The surface this nanobody covers on bacterial large ribosomal subunit protein bL17 is mostly one face of a helix, where methionines sit among small and polar residues. The site continues onto the strand that follows and a neighbouring patch of charged side chains.

Target sequence: MKKLNVNAAHRLSMMRGMAESIIMTEKIETTVAKAKFLRGFVEKIITTAKASGIHPRRQAARHIKSREAMAKLFKELGPRYKDRPGGYTRIIRLGSRQGDGAQICRIELVK

Starting nanobody: DVQLQASGGGSVQAGGSLRLSCVASQNLFDFNLMGWYRQVPGSQRERVALISQGSKNYAGSVEGRFTISRDNAKNSIYLQMNNLKPEDSAVYYCRALLDSYYWGQGTQVTVSS

Computed backbone of the complex, before any changes:
């Protein structure tokens, strides 16, 4: 139980940073393994941003720390996907990374 | 602890160019997002350019004139600033996102008419 909580905390910290990067630049390159976890995480944050008011903003702020990222999330991304029920991201395989052979992909916001 | 060292600032006449450098104390692959911000006295730091793994983002006021880049081998990001204007005068800071935000010390850019 405690071991899973420590691993979950490290994964959460990593996913928060990666989600903020996706919000700001709309695509990142990472491993396929990380992208699979990140997809669900970032899409939940975007879904939260489709609603108005203080509660959705406080909920998203648990994960997204910069004022710029929060502003883009609510002013641009939420409205962008207002009429889309989900699937705000896609994963595009890019092949293996030189050196360690990790499977690399791009996770990006759909247009 | 993460350390970022910015350099390359200076004085230049309008229309000139400068290249800023920011060296990180660790592998750039570890950072989720890096970038450049600038600040004039009495104002908040404002975004200039961001670079992630595989993408870039620019403030509208610098798009087309500034280019952000990275060199993983040198643990550095760069800001090439062309066609500089007096409005670009500011202290420029690099910033990196890992588990939290880390800032470098500033480098002064002064553009005179």
């Amino acid at each position: 139980m405690k071991k899973l909580n420590v691993n979950a905390a490290h994964r959460l910290s990593m996913m928060r940073g990666m989600a903020e990067s996706i919000i700001m630049t709309e695509k990142i390159e990472t491993t396929v393994a990380k992208a699979k976890f990140l997809r669900g995480f970032v899409e939940k944050i975007i879904t939260t941003a489709k609603a108005s008011g203080i509660h959705p903003r406080r909920q998203a702020a648990r994960h997204i720390k910069s004022r710029e990222a929060m502003a883009k999330l609510f002013k641009e991304l939420g409205p962008r996907y207002k009429d889309r029920p989900g699937g705000y991201t896609r994963i595009i395989r890019l092949g293996s990374r030189q050196g360690d052979g990790a499977q690399i992909c791009r996770i990006e916001l759909v247009k | 602890d993460v350390q970022l060292q910015a350099s390359g600032g200076g004085s230049v006449q309008a229309g000139g160019s400068l290249r800023l450098s920011c060296v990180a104390s660790q592998n750039l692959f570890d950072f989720n997002l890096m970038g450049w911000y600038r600040q004039v006295p009495g104002s908040q730091r404002e975004r200039v350019a961001l670079i992630s793994q595989g993408s870039k983002n620019y403030a509208g006021s610098v798009e087309g004139r500034f280019t952000i880049s990275r060199d993983n081998a040198k643990n550095s990001i760069y800001l090439q600033m062309n066609n500089l204007k007096p409005e670009d005068s500011a202290v420029y800071y690099c910033r990196a996102l890992l588990d939290s935000y880390y800032w470098g010390q500033g480098t002064q850019v002064t553009v005179s008419s």

Every structure and binding outcome here comes from computation, not experiment. Residues are numbered sequentially along each chain, not by an antibody scheme. Each mutant is made from the best design so far and compared with it, and only improvements carry forward.

Binder Y101, in CDR3, hydrogen-bonds to target E20 and rests against both E20 and S66. Y101→M is predicted to reduce affinity sharply. No reliable bound arrangement emerges, so there are no new contacts to inspect. Methionine has neither the hydroxyl nor the flat ring, and either loss could matter beside that glutamate.

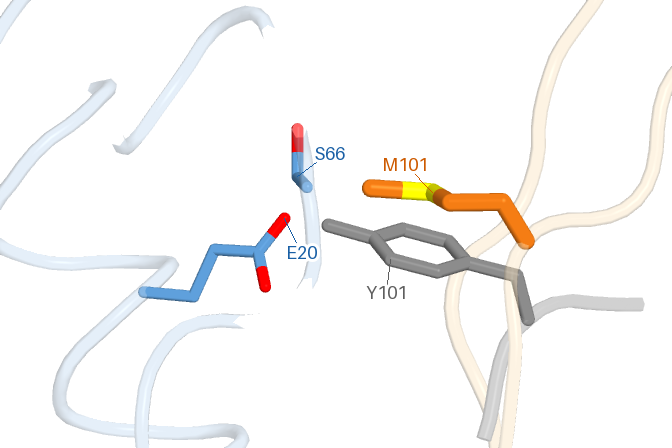
Y101→M beside target E20 and S66, with the old side chain gray, the new one orange and target residues blue. In every panel, a dashed line is a polar contact in that particular model; the description keeps to bonds found in a majority of the models.

In CDR2, Q53 makes a backbone-to-backbone hydrogen bond with E29 on the target strand. The Q53→W mutant shows essentially unchanged binding in the model. Tryptophan keeps that bond and also leans on E29, to no evident benefit. A main-chain bond needs no particular side chain, which may explain the tolerance.

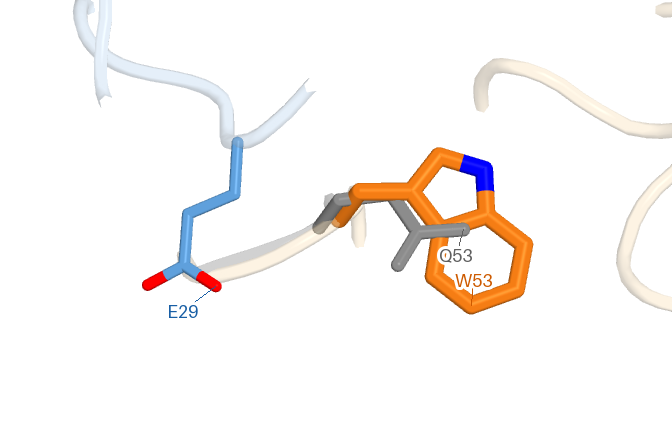
Q53→W shown with target E29.

Next door, binder G54 only grazes target K27 and E29. With G54→W, the nanobody is expected to grip the target far worse. The model cannot place it with confidence. There may be no room for an indole so close to the strand, or the CDR2 turn may need a backbone shape that glycine adopts easily.

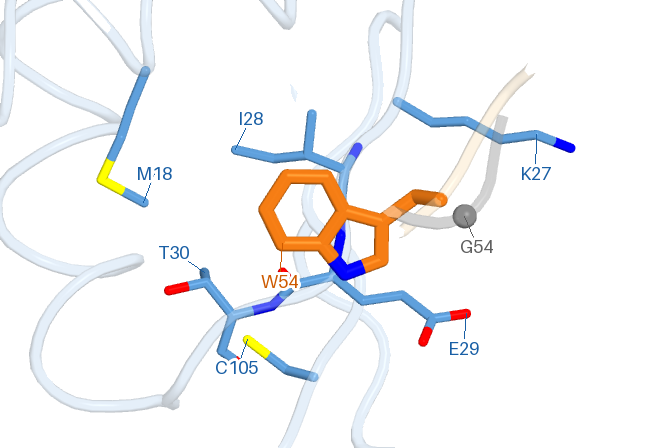
G54→W laid onto the earlier design's pose, with target M18, K27, I28, E29, T30 and C105.

L33 in CDR1 sits against S21 and M24 on the target helix. The change is L33→W, and what follows is a large predicted impairment of binding. No convincing complex is found. Leucine already reaches the helix, so a much bulkier ring would plausibly hold the two surfaces apart.

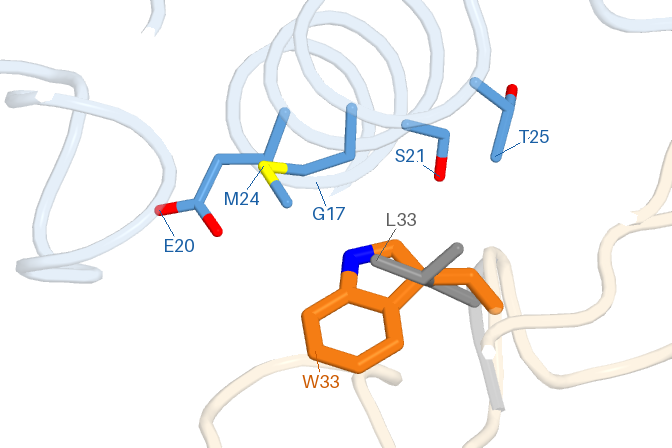
L33→W among target G17, E20, S21, M24 and T25.

Binder S52, in CDR2, touches target T25 and hydrogen-bonds to it and to the backbone of K27. By prediction, the S52→I mutant should bind far less tightly than the best design so far. Its placement is uncertain, but an isoleucine side chain cannot make those bonds and would probably cover polar groups without satisfying them.

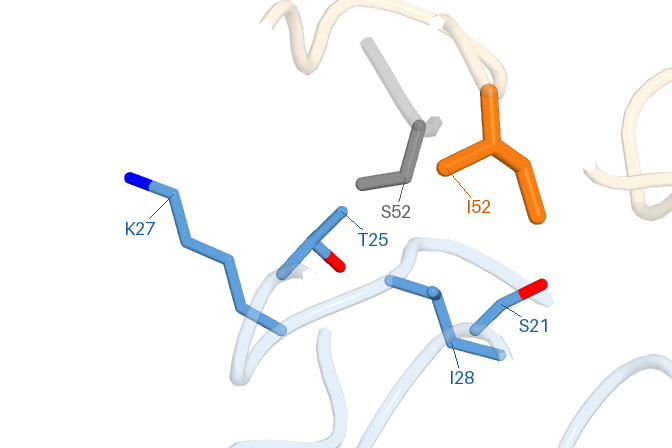
S52→I with target S21, T25, K27 and I28.

Back at binder Q53, whose backbone pairs with target E29, the change is Q53→R. The nanobody is now predicted to bind more readily, making this the best design so far. Arginine shows the same backbone bond and nothing new, so the contacts do not explain the gain. Attraction to the glutamate is conceivable, though no salt bridge appears.

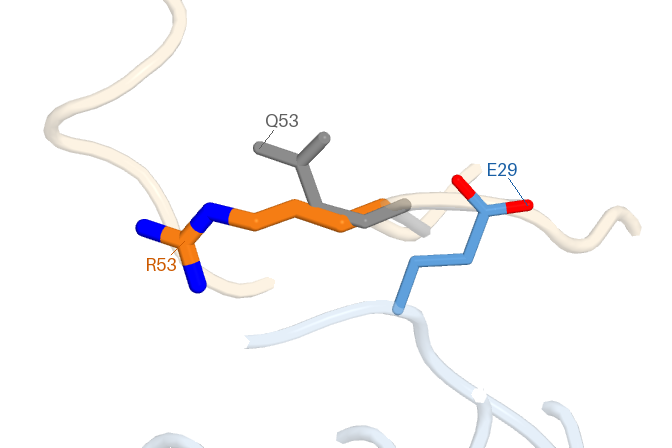
Q53→R next to target E29.

L97 in CDR3 lies over target G17 and E20. L97→A is predicted to reduce affinity greatly, and it leaves no dependable pose. A glycine makes a shallow hollow on a helix face, and leucine likely fills space there that alanine cannot reach.

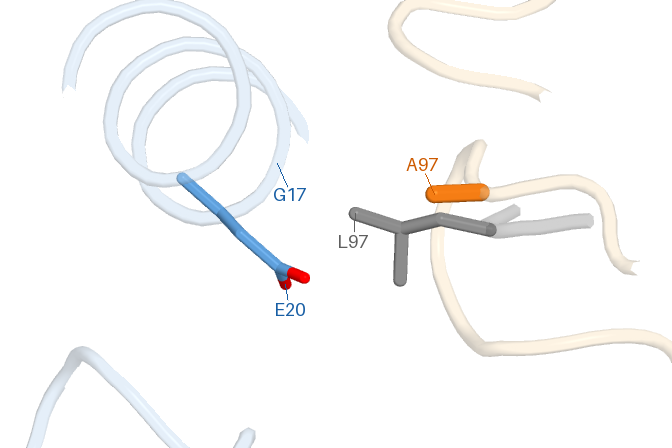
L97→A opposite target G17 and E20.

S52→M replaces the binder serine that bonds to target T25 and the K27 backbone. This mutant shows much weaker computed binding, with no well-defined complex. Methionine is flexible and unbranched yet fares like isoleucine, which suggests the trouble goes beyond branching to lost polarity or added bulk.

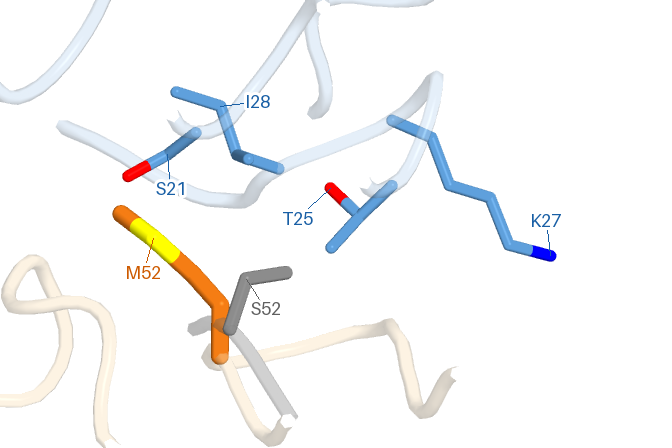
S52→M with target S21, T25, K27 and I28.

L33→V shortens the binder side chain that meets target S21 and M24. With it, the nanobody is predicted to grip far worse, and its position on the target becomes unclear. Valine is still hydrophobic, so taken with the tryptophan result, this points to a need for leucine's particular size and shape.

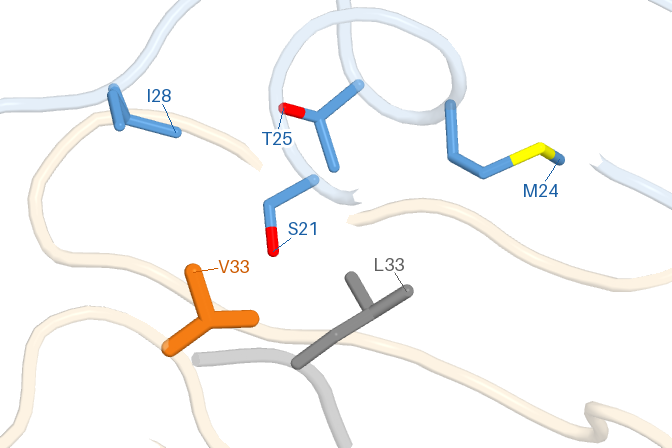
L33→V near target S21, M24, T25 and I28.

The binder is next changed by S52→N, again at the serine that bonds to target T25 and the K27 backbone. The predicted result is enhanced binding, and N52 joins R53 in the best design so far. Asparagine keeps serine's contacts, adds a hydrogen bond to target S21 and reaches I28. Nearby, binder S55 trades its bond to the T25 backbone for bonds to the T25 side chain and K27 backbone. A compact amide seems to extend this polar network in a way that isoleucine and methionine cannot.

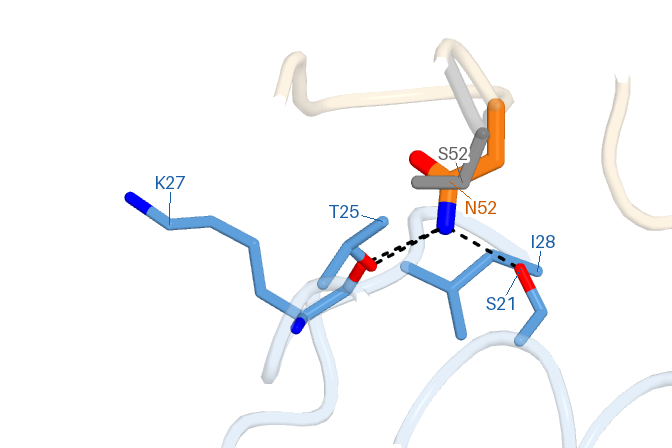
S52→N amid target S21, T25, K27 and I28.

That CDR2 serine, S55, also rests on target K27 while bonding to its backbone and to T25. The S55→G mutant is expected to bind more tightly than the best design so far, and it is kept. Glycine only brushes those residues, and binder R53 loses its backbone bond to target E29, while binder R47 and N57 settle against target E68 and M24, respectively. Perhaps glycine lets the loop seat more comfortably, but the contacts alone do not show why that outweighs the lost bonds.

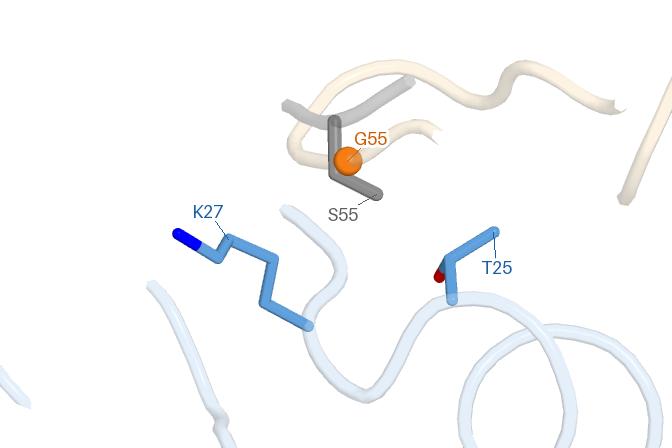
S55→G beside target T25 and K27.

Binder R53 is at this point scarcely in contact with target E29. After R53→N, the nanobody is predicted to bind as before, so arginine stays. Asparagine lies against E29 and bonds to its backbone. Binder R47 gains contact with target M24 and a backbone hydrogen bond to E68, while binder L33 lets go of M24. These shifts may cancel, and the tie argues against a need for positive charge at 53.

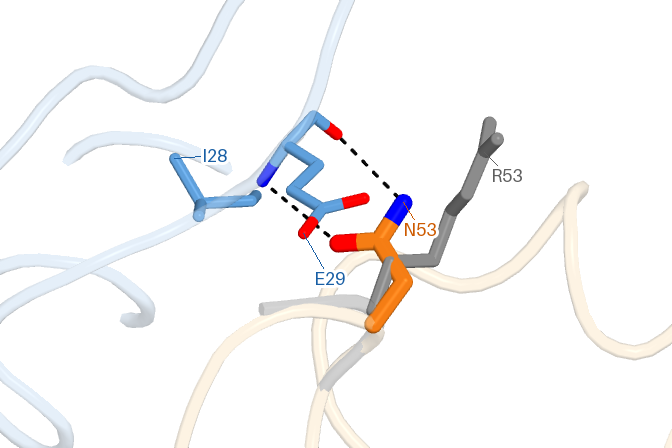
R53→N with target I28 and E29.

In CDR1, N32 lies on target G17 and M18, with a backbone hydrogen bond to S21. N32→F is predicted to enhance affinity and is carried forward. Phenylalanine retains those contacts and extends to target M14. Elsewhere, binder framework residue Q44 gains a hydrogen bond to target R67, and binder R53 recovers its backbone bond with E29. An aromatic ring probably suits this methionine-lined stretch better than an amide, which is costly to strip of water.

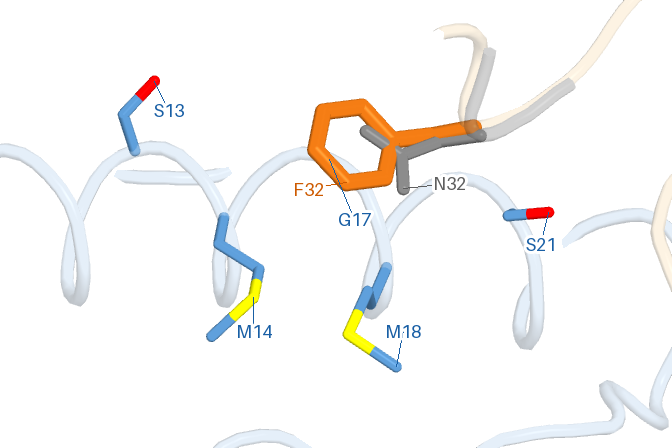
N32→F along target S13, M14, G17, M18 and S21.

In this setting, binder R53 both pairs with the backbone of target E29 and presses against that residue, with its charge near the similarly positive target R97. The R53→N mutant shows about the same modelled binding and is not adopted. Asparagine preserves the backbone pairing, bonds to the E29 backbone through its side chain and removes the like-charge pairing, but gives up the packing. It looks like an even trade.

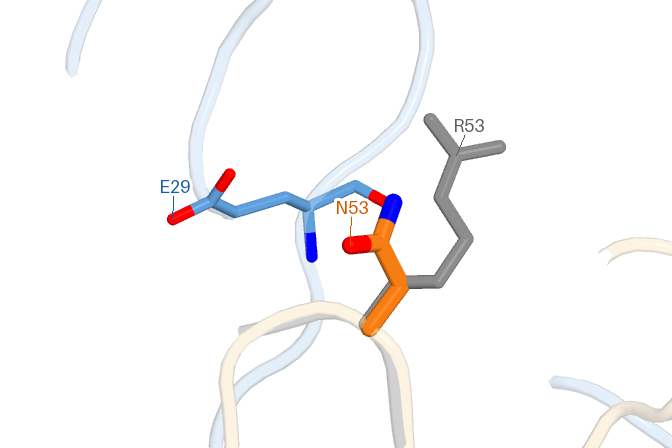
R53→N facing target E29.

Binder L33 still contacts target S21 and M24, now with F32 as its neighbour. With L33→V in this background, the predicted grip is worse. Valine holds on to S21 but loses M24, supporting the idea that leucine's reach matters. The penalty is milder than before, possibly because the rest of the interface now holds the nanobody in place.

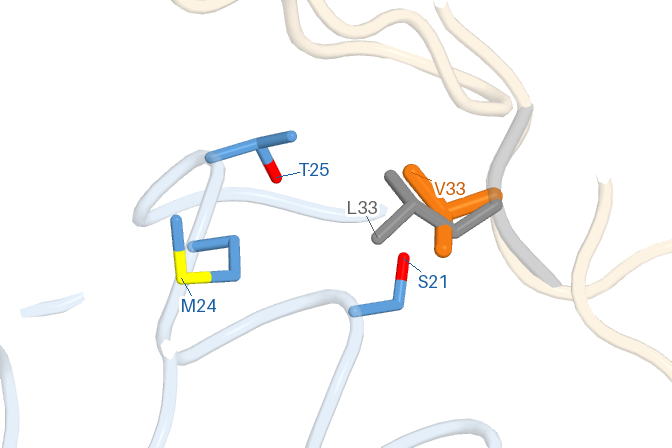
L33→V against target S21, M24 and T25.

K56 in CDR2 makes only glancing contact with target T25. K56→D reverses its charge, with no net effect on computed binding. Aspartate is just as marginal against T25, and neither residue appears to have a charged partner on the target.

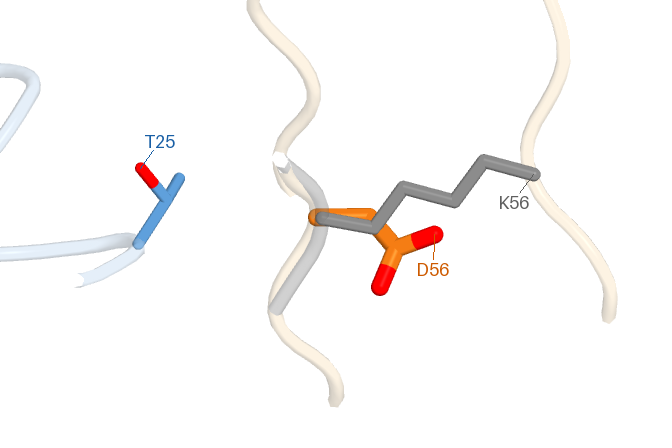
K56→D near target T25.

D99 in CDR3 just skims target K65. The D99→W mutant is expected to bind about as well as the best design so far. Tryptophan lies against target S13, and a backbone hydrogen bond to K65 appears. These contacts may be too exposed to add much, or may only offset a lost attraction between aspartate and lysine. D99 stays.

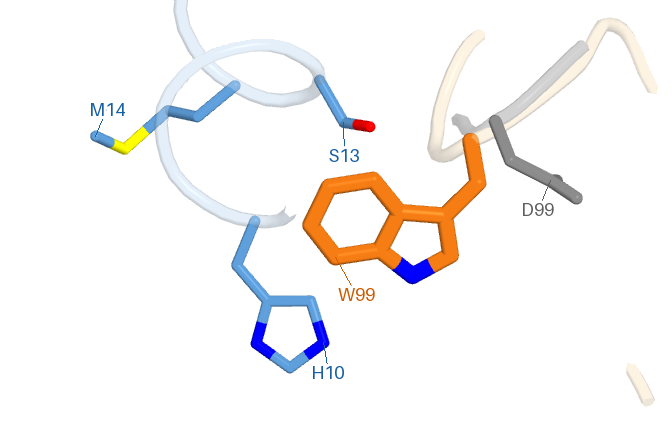
D99→W with target H10, S13 and M14.

K56→R keeps the positive charge on the binder residue that hardly meets target T25. In the model, the nanobody binds as before. Arginine engages T25 no more than lysine does, and together with the aspartate result, this suggests the side chain lies outside the working interface.

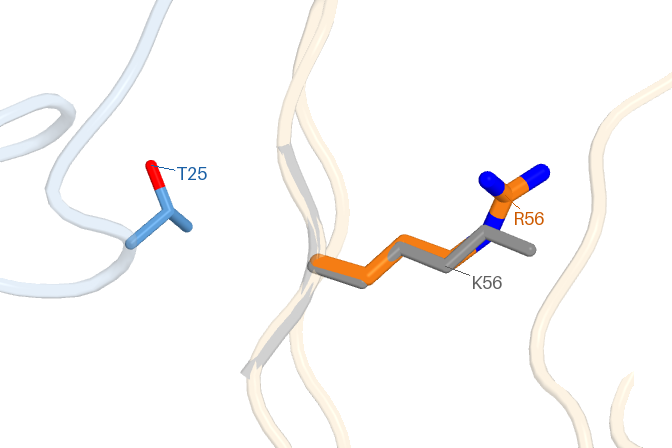
K56→R near target T25.

Binder N52 hydrogen-bonds to target S21, T25 and the K27 backbone, and fits against T25 and I28. N52→F is predicted to reduce affinity severely. The ring contacts target M18, S21 and I28, but the hydrogen bonds are gone. Binder F32 also loses its packing on target M14, G17 and M18, and binder R53 ends up near the positive target K34. The likely reading is that a large nonpolar group both breaks the polar network and pushes CDR1 off the helix.

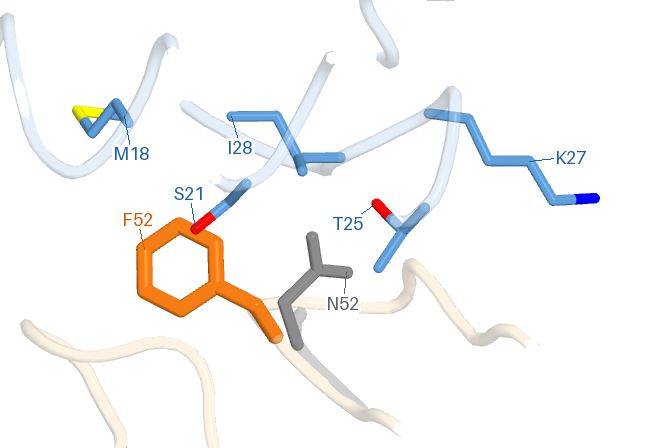
N52→F among target M18, S21, T25, K27 and I28.

The best design overall is N32→F + S52→N + Q53→R + S55→G. It is predicted to bind far better than the starting nanobody, and its interface is modelled with confidence.

Final sequence: DVQLQASGGGSVQAGGSLRLSCVASQNLFDFFLMGWYRQVPGSQRERVALINRGGKNYAGSVEGRFTISRDNAKNSIYLQMNNLKPEDSAVYYCRALLDSYYWGQGTQVTVSS

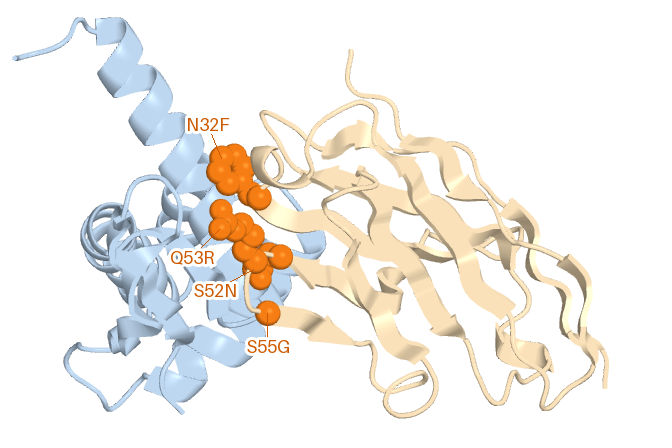
The whole final complex, with the target pale blue, the binder pale orange and side chains that differ from the start as orange spheres.

Along the target helix, the predictions favor well-fitted hydrophobic side chains on the binder: an aromatic at 32 over target M14, G17 and M18, leucine at 33 reaching M24, and leucine at 97 over G17. Tyrosine at binder position 101 supplies both a ring and a hydrogen bond for target E20. Where the helix gives way to the strand, they favor a compact polar residue at binder position 52, with asparagine the best of those tried, and glycines at 54 and 55.

Binder position 53 pairs with target E29 through its backbone, and arginine and asparagine serve about equally there. Positions 56 and 99 are indifferent to the changes tried. In the final model, binder Y37 and R95 also engage target E68, Q44 bonds to target R67, and L50 and N57 meet target M24, although no mutant tests their importance.

The changes the predictions argue against are nonpolar side chains at 52, tryptophan at 33 or 54, shortening the leucine at 33 or 97, and trading the tyrosine at 101 for methionine. They favor matching size and polarity to each patch over simply adding contacts.